Interviewer: The target is a DUF551 domain-containing protein from Cytophagales: MNQKASSINWINIRDQQPMGEIQVLAIGHQDEMLIGLCYRQGDGFNCKAESAILENVSHWLNLGELRSLLHLQRPDQ

The starting nanobody, numbered sequentially along its chain, is: QVQLQESGGGLVQAGGSLRLSCAASEHIPGVIVLGWFRQAPGKEREFVAAIFGNGVNTYYADSVKGRFTISRDNAKRTQYLQMSSLKPEDTAVYYCAAILLTLGESTGTLEFYWGQGTQVTVSS

In silico complex, binder last:
């Protein structure tokens, strides 16, 4: 039933911040996740979507990289 | 144990339409993407469409862009693939998928949960 898992590198927001208007998968405290636009808030970062805000973003992932992994087929056949 | 169940497949004439459904047996925590994949005989499974966890961001394979639309209904734990302008090349077993992200120290792990598949056959 399950397929082989794929590894993905997320980016620590302290090391590299997403560029302005890019939609990202943001990861917060205790593994909360939100897809939206990240912005600086005080000493940290938040991520905003239409109806939600994720505070204290720690890591993020570019949606393009996630889309590329969706094209994975069974490459290790 | 979470199960995904596809429905809505069948035989359709070229130019026709079908709507596939995929229902989850229970809520799946940590799902970041819901999607559809397909596999034609003798070919590798290929990506078709995805809808991201925010319900707004969607992504399509070039071969189906403009003809297929993915959507979801969170209250019913169901995702849909509306297929229009079907071609014989769209003939395949269609699989729905739920994609989970598990966080580690410096990497994440994507895990794919698959349904059993539903056959779509497009006759010329």
């Amino acid at each position: 039933m399950n397929q082989k898992a794929s590894s993905i590198n997320w980016i620590n927001i302290r090391d590299q911040q997403p560029m302005g208007e890019i939609q990202v998968l943001a990861i917060g405290h205790q593994d909360e996740m939100l897809i939206g636009l990240c912005y600086r808030q005080g000493d940290g970062f938040n991520c905003k979507a239409e109806s939600a805000i994720l505070e204290n973003v720690s890591h993020w992932l570019n949606l393009g990289e996630l889309r590329s992994l969706l094209h994975l087929q069974r490459p290790d056949q | 144990q979470v199960q995904l169940q596809e429905s809505g497949g069948g035989l359709v004439q070229a130019g026709g339409s079908l709507r596939l459904s995929c229902a989850a047996s229970e809520h799946i925590p940590g799902v970041i993407v819901l999607g559809w994949f397909r596999q034609a005989p003798g070919k590798e499974r290929e990506f078709v469409a995805a809808i991201f966890g925010n319900g707004v961001n969607t992504y399509y394979a070039d071969s189906v862009k403009g003809r297929f639309t993915i959507s979801r209904d969170n209250a019913k734990r169901t995702q849909y693939l509306q297929m229009s302008s079907l071609k014989p090349e769209d003939t395949a077993v269609y699989y729905c998928a739920a994609i989970l992200l598990t966080l580690g120290e410096s990497t994440g792990t994507l895990e794919f949960y698959w349904g059993q598949g539903t056959q779509v056959t497009v006759s010329s």

Designer: All structures and binding effects here are predictions from computer models, not measurements.

Interviewer: Say what F52R does to the interaction. In CDR2, the binder's F52 packs against target I35, L63, L66 and R67.

Designer: It loosens the predicted interaction, so the starting design remains the current lead. The variant has no reliable pose, but a positive charge probably sits poorly among three hydrophobic side chains and another arginine.

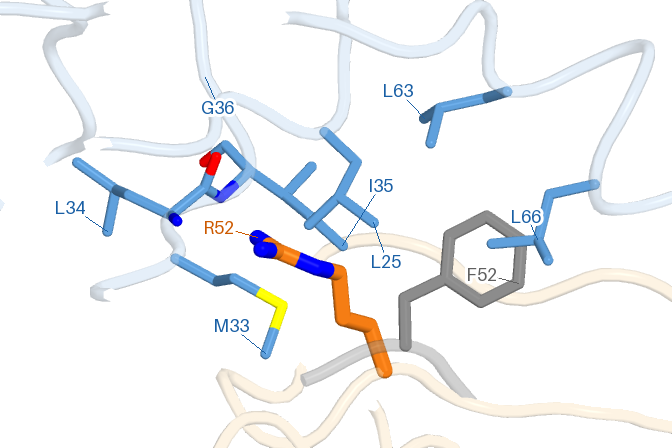
F52R overlaid on the earlier pose near target I35, L63 and L66, with the old side chain gray, the new one orange and target residues blue. These views use one predicted model apiece and draw its polar contacts as dashes; the text follows the consensus of the predictions, so the two can differ.

Interviewer: Does F52V, in that same patch, push affinity up or down?

Designer: Down, in the prediction. The placement is again uncertain. Valine is hydrophobic, but likely too short to span what the phenyl ring covers.

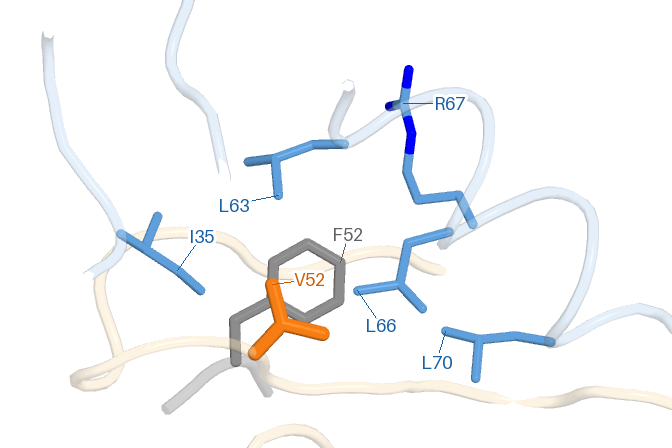
F52V overlaid on the earlier pose beside target I35, L63, L66 and R67.

Interviewer: Which way does affinity move with F52A+L103V? The binder's L103, in CDR3, rests against target W10, I27 and D31.

Designer: Downward, as modelled. No dependable pose emerges. Both side chains shrink and may leave gaps, though I can't divide the loss between them.

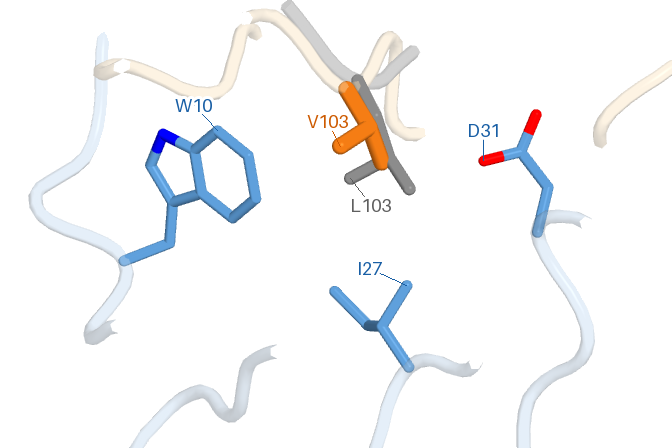
L103V with target W10, I27 and D31.

Interviewer: What does S106R do to affinity? That CDR3 serine only grazes target N9 and W10.

Designer: Nothing meaningful; predicted affinity holds steady, and the current lead stays. Arginine brushes the same residues plus target I8, apparently finding no firm partner.

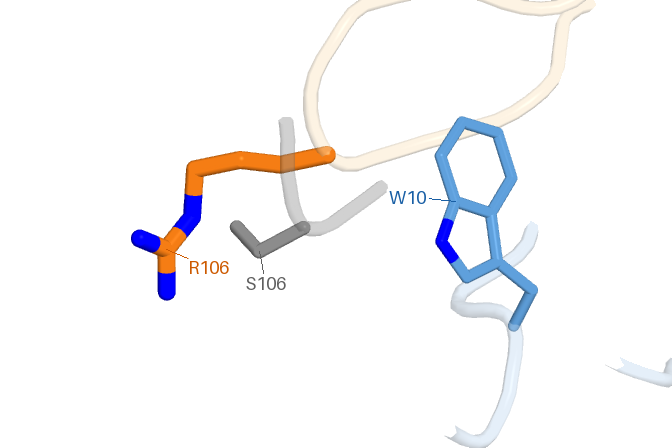
S106R beside target W10.

Interviewer: What happens to binding with N54Y+T109Q? The binder's N54 lies against target I35, while T109 skims target A5 and S6.

Designer: Predicted binding decreases. Either larger side chain could crowd its surroundings, but without a trustworthy pose the cause stays open.

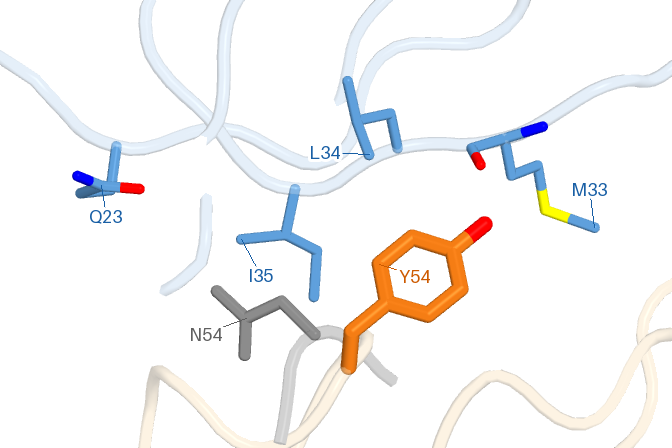
N54Y overlaid on the earlier pose near target Q23, M33, L34 and I35.

Interviewer: Tell me what T107Q does to the interaction. This CDR3 threonine lightly touches target I8, N9 and W10.

Designer: Nothing notable; the modelled interaction holds. Glutamine also brushes target S7, and the binder's L110 gains packing against target I8, but that isn't enough to replace the current lead.

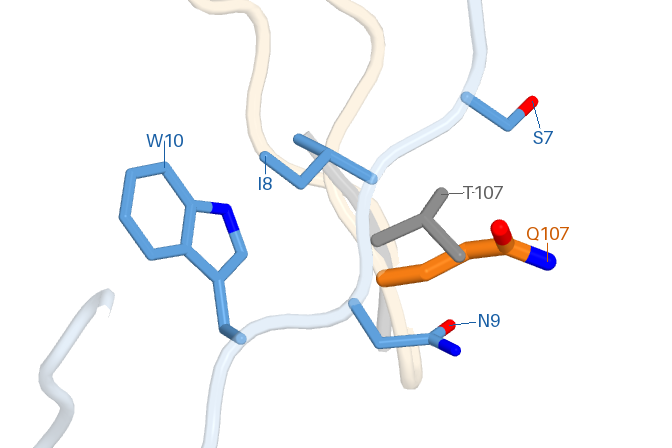
T107Q alongside target S7, I8, N9 and W10.

Interviewer: Would T109L alone, at the light contact with target A5 and S6, send affinity up or down?

Designer: Down, by prediction, with no settled pose. Threonine favors an extended backbone, so it may help align its binder neighbors: G108 and L110 form backbone hydrogen bonds with target I8 and S6, respectively.

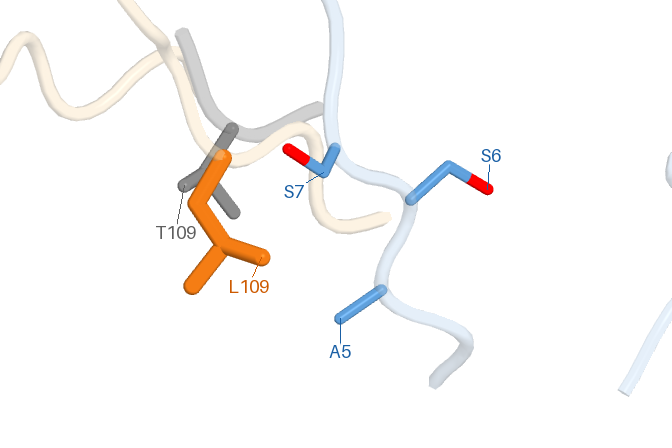
T109L next to target A5, S6 and S7.

Interviewer: Where does affinity go with S106F, replacing the serine that skims target N9 and W10?

Designer: The computed direction is downward. The pose is too uncertain to explain it. Since arginine is tolerated here, size alone seems an unlikely cause; a rigid, hydrophobic ring may be harder to accommodate.

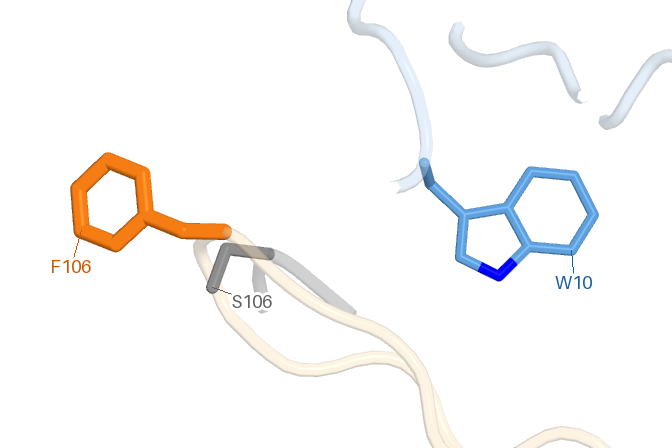
S106F near target W10.

Interviewer: How does T107I+L110H affect affinity? The binder's T107 makes only glancing contacts, but L110 packs against target L66 and L69 besides its backbone bond to S6.

Designer: Predicted affinity is about level, so neither mutation is kept. The pose shifts, and I107 packs against target S7. H110 retains the backbone bond, adds hydrogen bonds to target S6 and packs against S6, I8 and L69, but loses L66. The binder's L103 also trades target D31 for H59. Gains and losses may cancel.

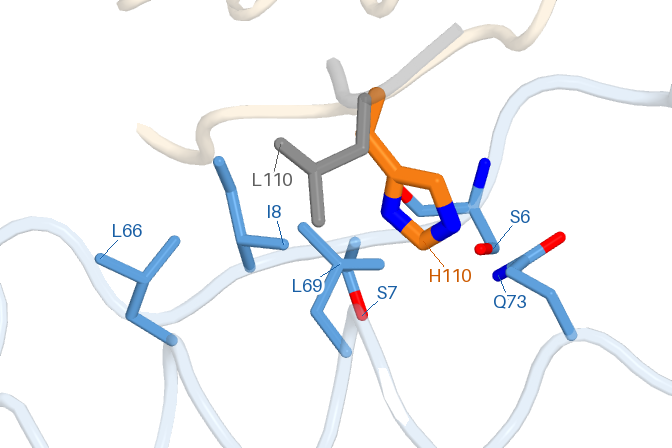
L110H among target S6, S7, I8, L66, L69 and Q73.

Interviewer: Suppose I introduce I32V+N57S. In CDR1, I32 contacts target L25, M33 and L66; in CDR2, N57 just reaches target Q23, I35 and L63. What happens to binding?

Designer: It stays put in the prediction, and the current lead is unchanged. These small trims may be tolerable, but the pose is unreliable, so I can't say which contacts survive.

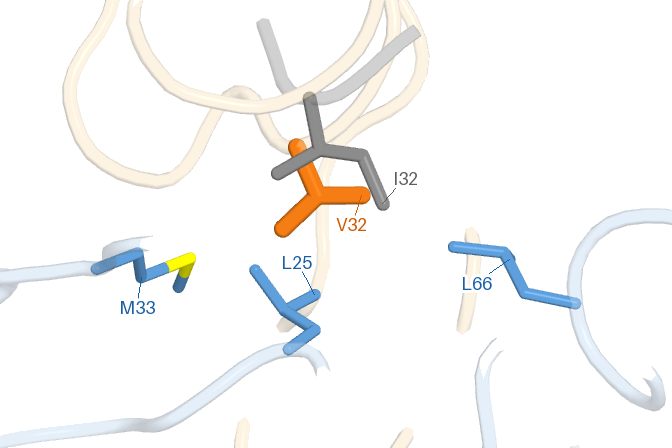
I32V with target L25, M33 and L66.

Interviewer: What does F52W do to the interaction with that patch of target I35, L63, L66 and R67?

Designer: It loosens it, according to the model. There is no convincing pose. With arginine, valine and now tryptophan all faring worse, I infer that the site favors phenylalanine's particular size and shape.

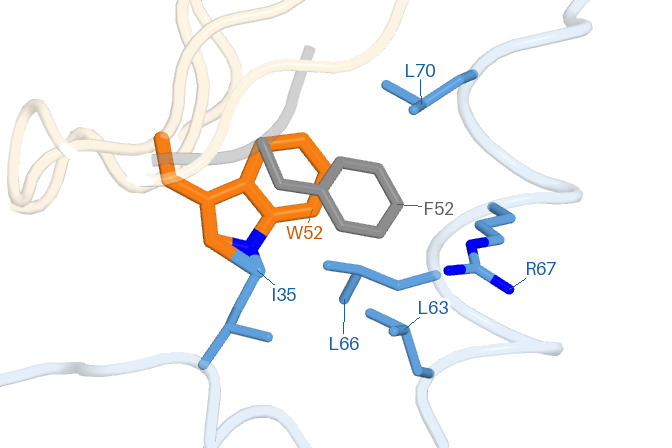
F52W against target I35, L63, L66, R67 and L70.

Interviewer: And F52W+Y113S, up or down? The binder's Y113 has only a faint contact with target N2.

Designer: Down is the prediction, again without a clear pose. F52W is unfavorable alone, and Y113S doesn't rescue it. The serine's own effect remains unknown.

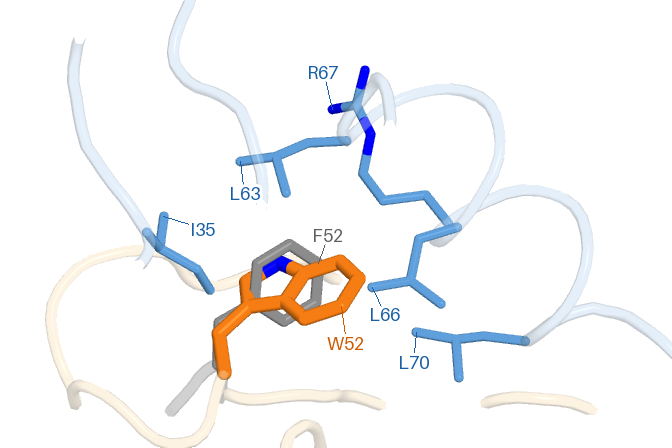
F52W from the double mutant, overlaid on the earlier pose near target I35, L63, L66, R67 and L70.

Interviewer: Which direction does affinity take with G53F? This CDR2 glycine hardly touches target I35.

Designer: Upward, as predicted, and this design becomes the current lead. The new ring packs against target L25, M33, L34 and I35, probably covering hydrophobic strand surface that glycine leaves unfilled. Elsewhere, the binder's F37 gains contact with target Q73, and its L101 with target L61.

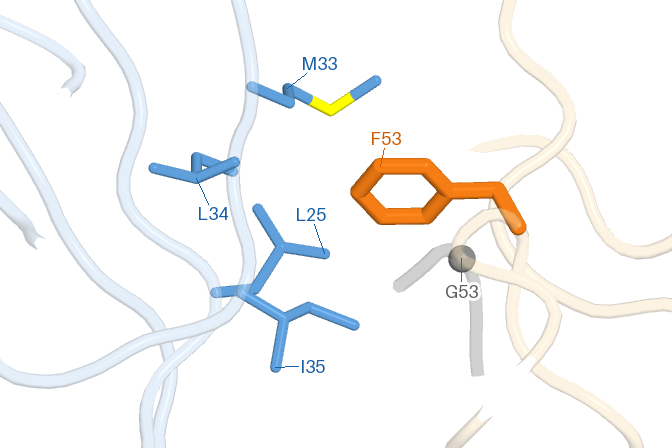
G53F with target L25, M33, L34 and I35.

Interviewer: What does L110R do to affinity? In the current lead, L110 packs against target I8, L66 and L69 and keeps its backbone bond to S6.

Designer: It lowers predicted affinity sharply. No reliable pose is available, but burying a charge among those hydrophobic residues would be costly. Histidine, tolerated earlier alongside T107I, is shorter and can remain neutral.

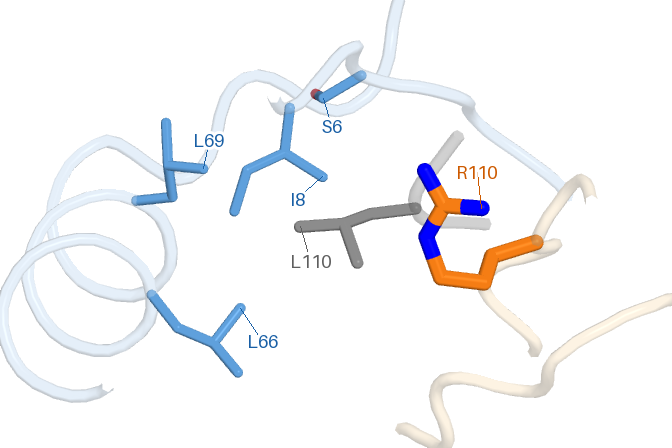
L110R overlaid on the earlier pose among target S6, I8, L66 and L69.

Interviewer: If I put G108P into the current lead, where glycine's backbone bonds with target I8, what happens to binding?

Designer: Modelled binding decreases. Proline keeps a backbone bond to target I8 and packs against W10, while the binder's T109 gains packing against target S6. However, the binder's G104 loses its backbone hydrogen bond to target W10, and L110 loses contact with target L69. Proline's rigidity may distort the loop, outweighing the local gains.

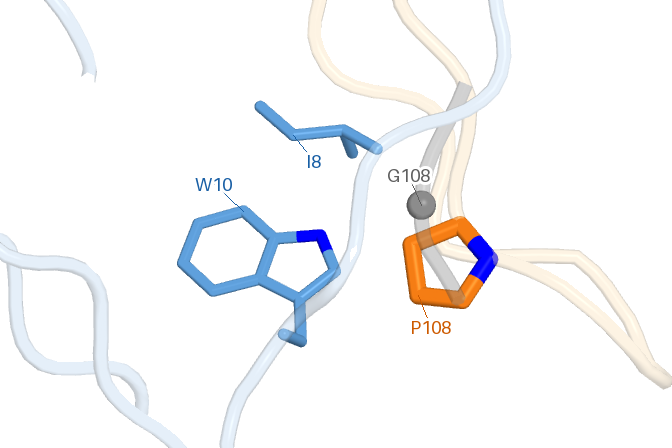
G108P beside target I8 and W10.

Interviewer: Say what L103Y does to the interaction. The leucine currently packs against target W10 and I27.

Designer: It tightens the predicted interaction, and joins G53F in the current lead. Tyrosine keeps both contacts and adds a hydrogen bond to target D31. A ring tipped with a hydroxyl seems well matched to a hydrophobic patch with an acidic edge. The binder also gains packing from F37 to target L70 and from L101 to target W10, plus a backbone hydrogen bond between its E105 and target H59.

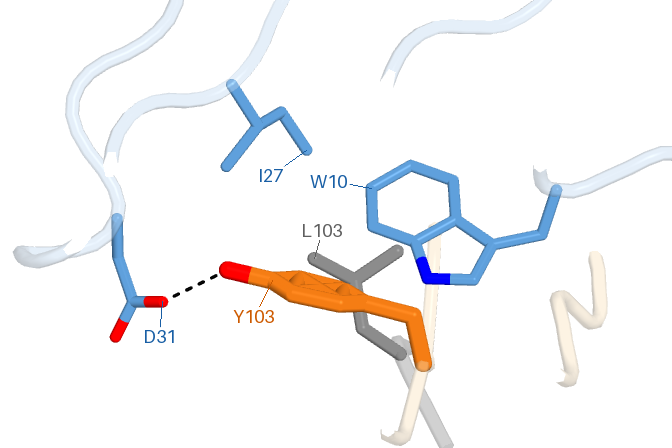
L103Y with target W10, I27 and D31.

Interviewer: Does N54D+Y59E push affinity up or down? The binder's N54 now only brushes target I35, while Y59 packs against target R67 and H71 and hydrogen-bonds to the latter.

Designer: Up, in the model, and both mutations enter the current lead. D54 still just skims target I35. E59 keeps tyrosine's contacts and adds a salt bridge to target R67, which also gains hydrogen bonds from the binder's N57 and the backbone of T58, and packing from F52. The binder's I32 loses target L66, and its F37 and I99 lose target L70. The polar network around R67 plausibly outweighs those losses, though neither mutation is assessed alone.

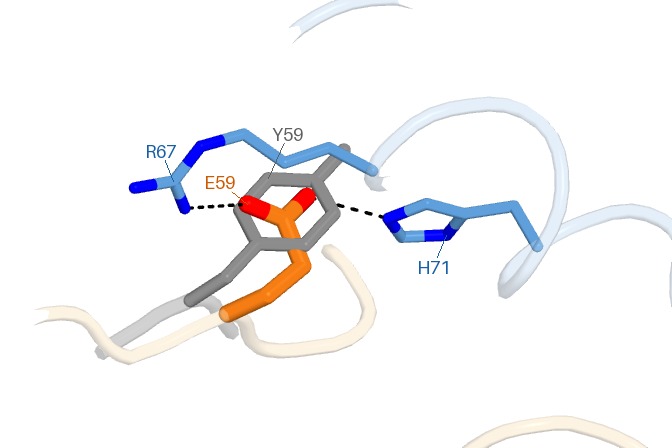
Y59E beside target R67 and H71.

Interviewer: Which design is best overall?

Designer: The one carrying G53F+N54D+Y59E+L103Y. Its predicted binding is far better than the starting design's, and its interface is modelled with confidence. Its sequence is: QVQLQESGGGLVQAGGSLRLSCAASEHIPGVIVLGWFRQAPGKEREFVAAIFFDGVNTEYADSVKGRFTISRDNAKRTQYLQMSSLKPEDTAVYYCAAILLTYGESTGTLEFYWGQGTQVTVSS

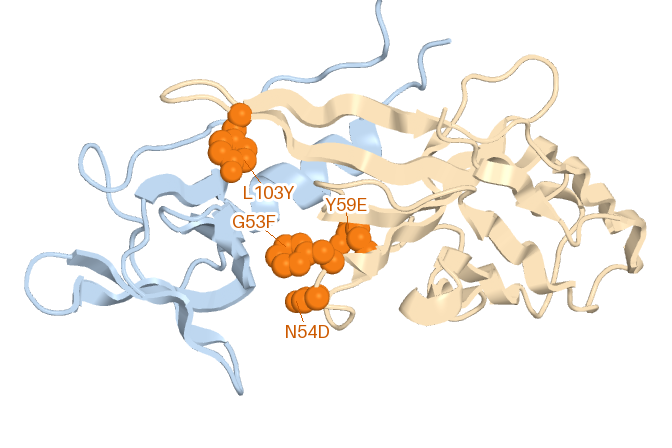
The whole final complex, with the target pale blue, the binder pale orange and side chains that differ from the start as orange spheres.

Interviewer: So what does this target want from a binder?

Designer: The predictions favor phenylalanine at binder positions 52 and 53, covering the hydrophobic surface that runs from target L25, M33 and I35 to L63 and L66. They favor tyrosine at binder 103, packing against target W10 and I27 while bonding to D31. Glutamate at binder 59, introduced together with D54, complements target R67 and H71. In the framework, F47 packs against target L70 and H71, and E44 forms a salt bridge with target R74.

They also favor preserving CDR3's backbone bonds to target S6 and I8, with glycine at binder 108, threonine at 109 and an uncharged residue such as leucine at 110. Binder 107 appears more forgiving. The changes to avoid are replacing F52, arginine at 110 above all, proline at 108, leucine at 109 and phenylalanine at 106.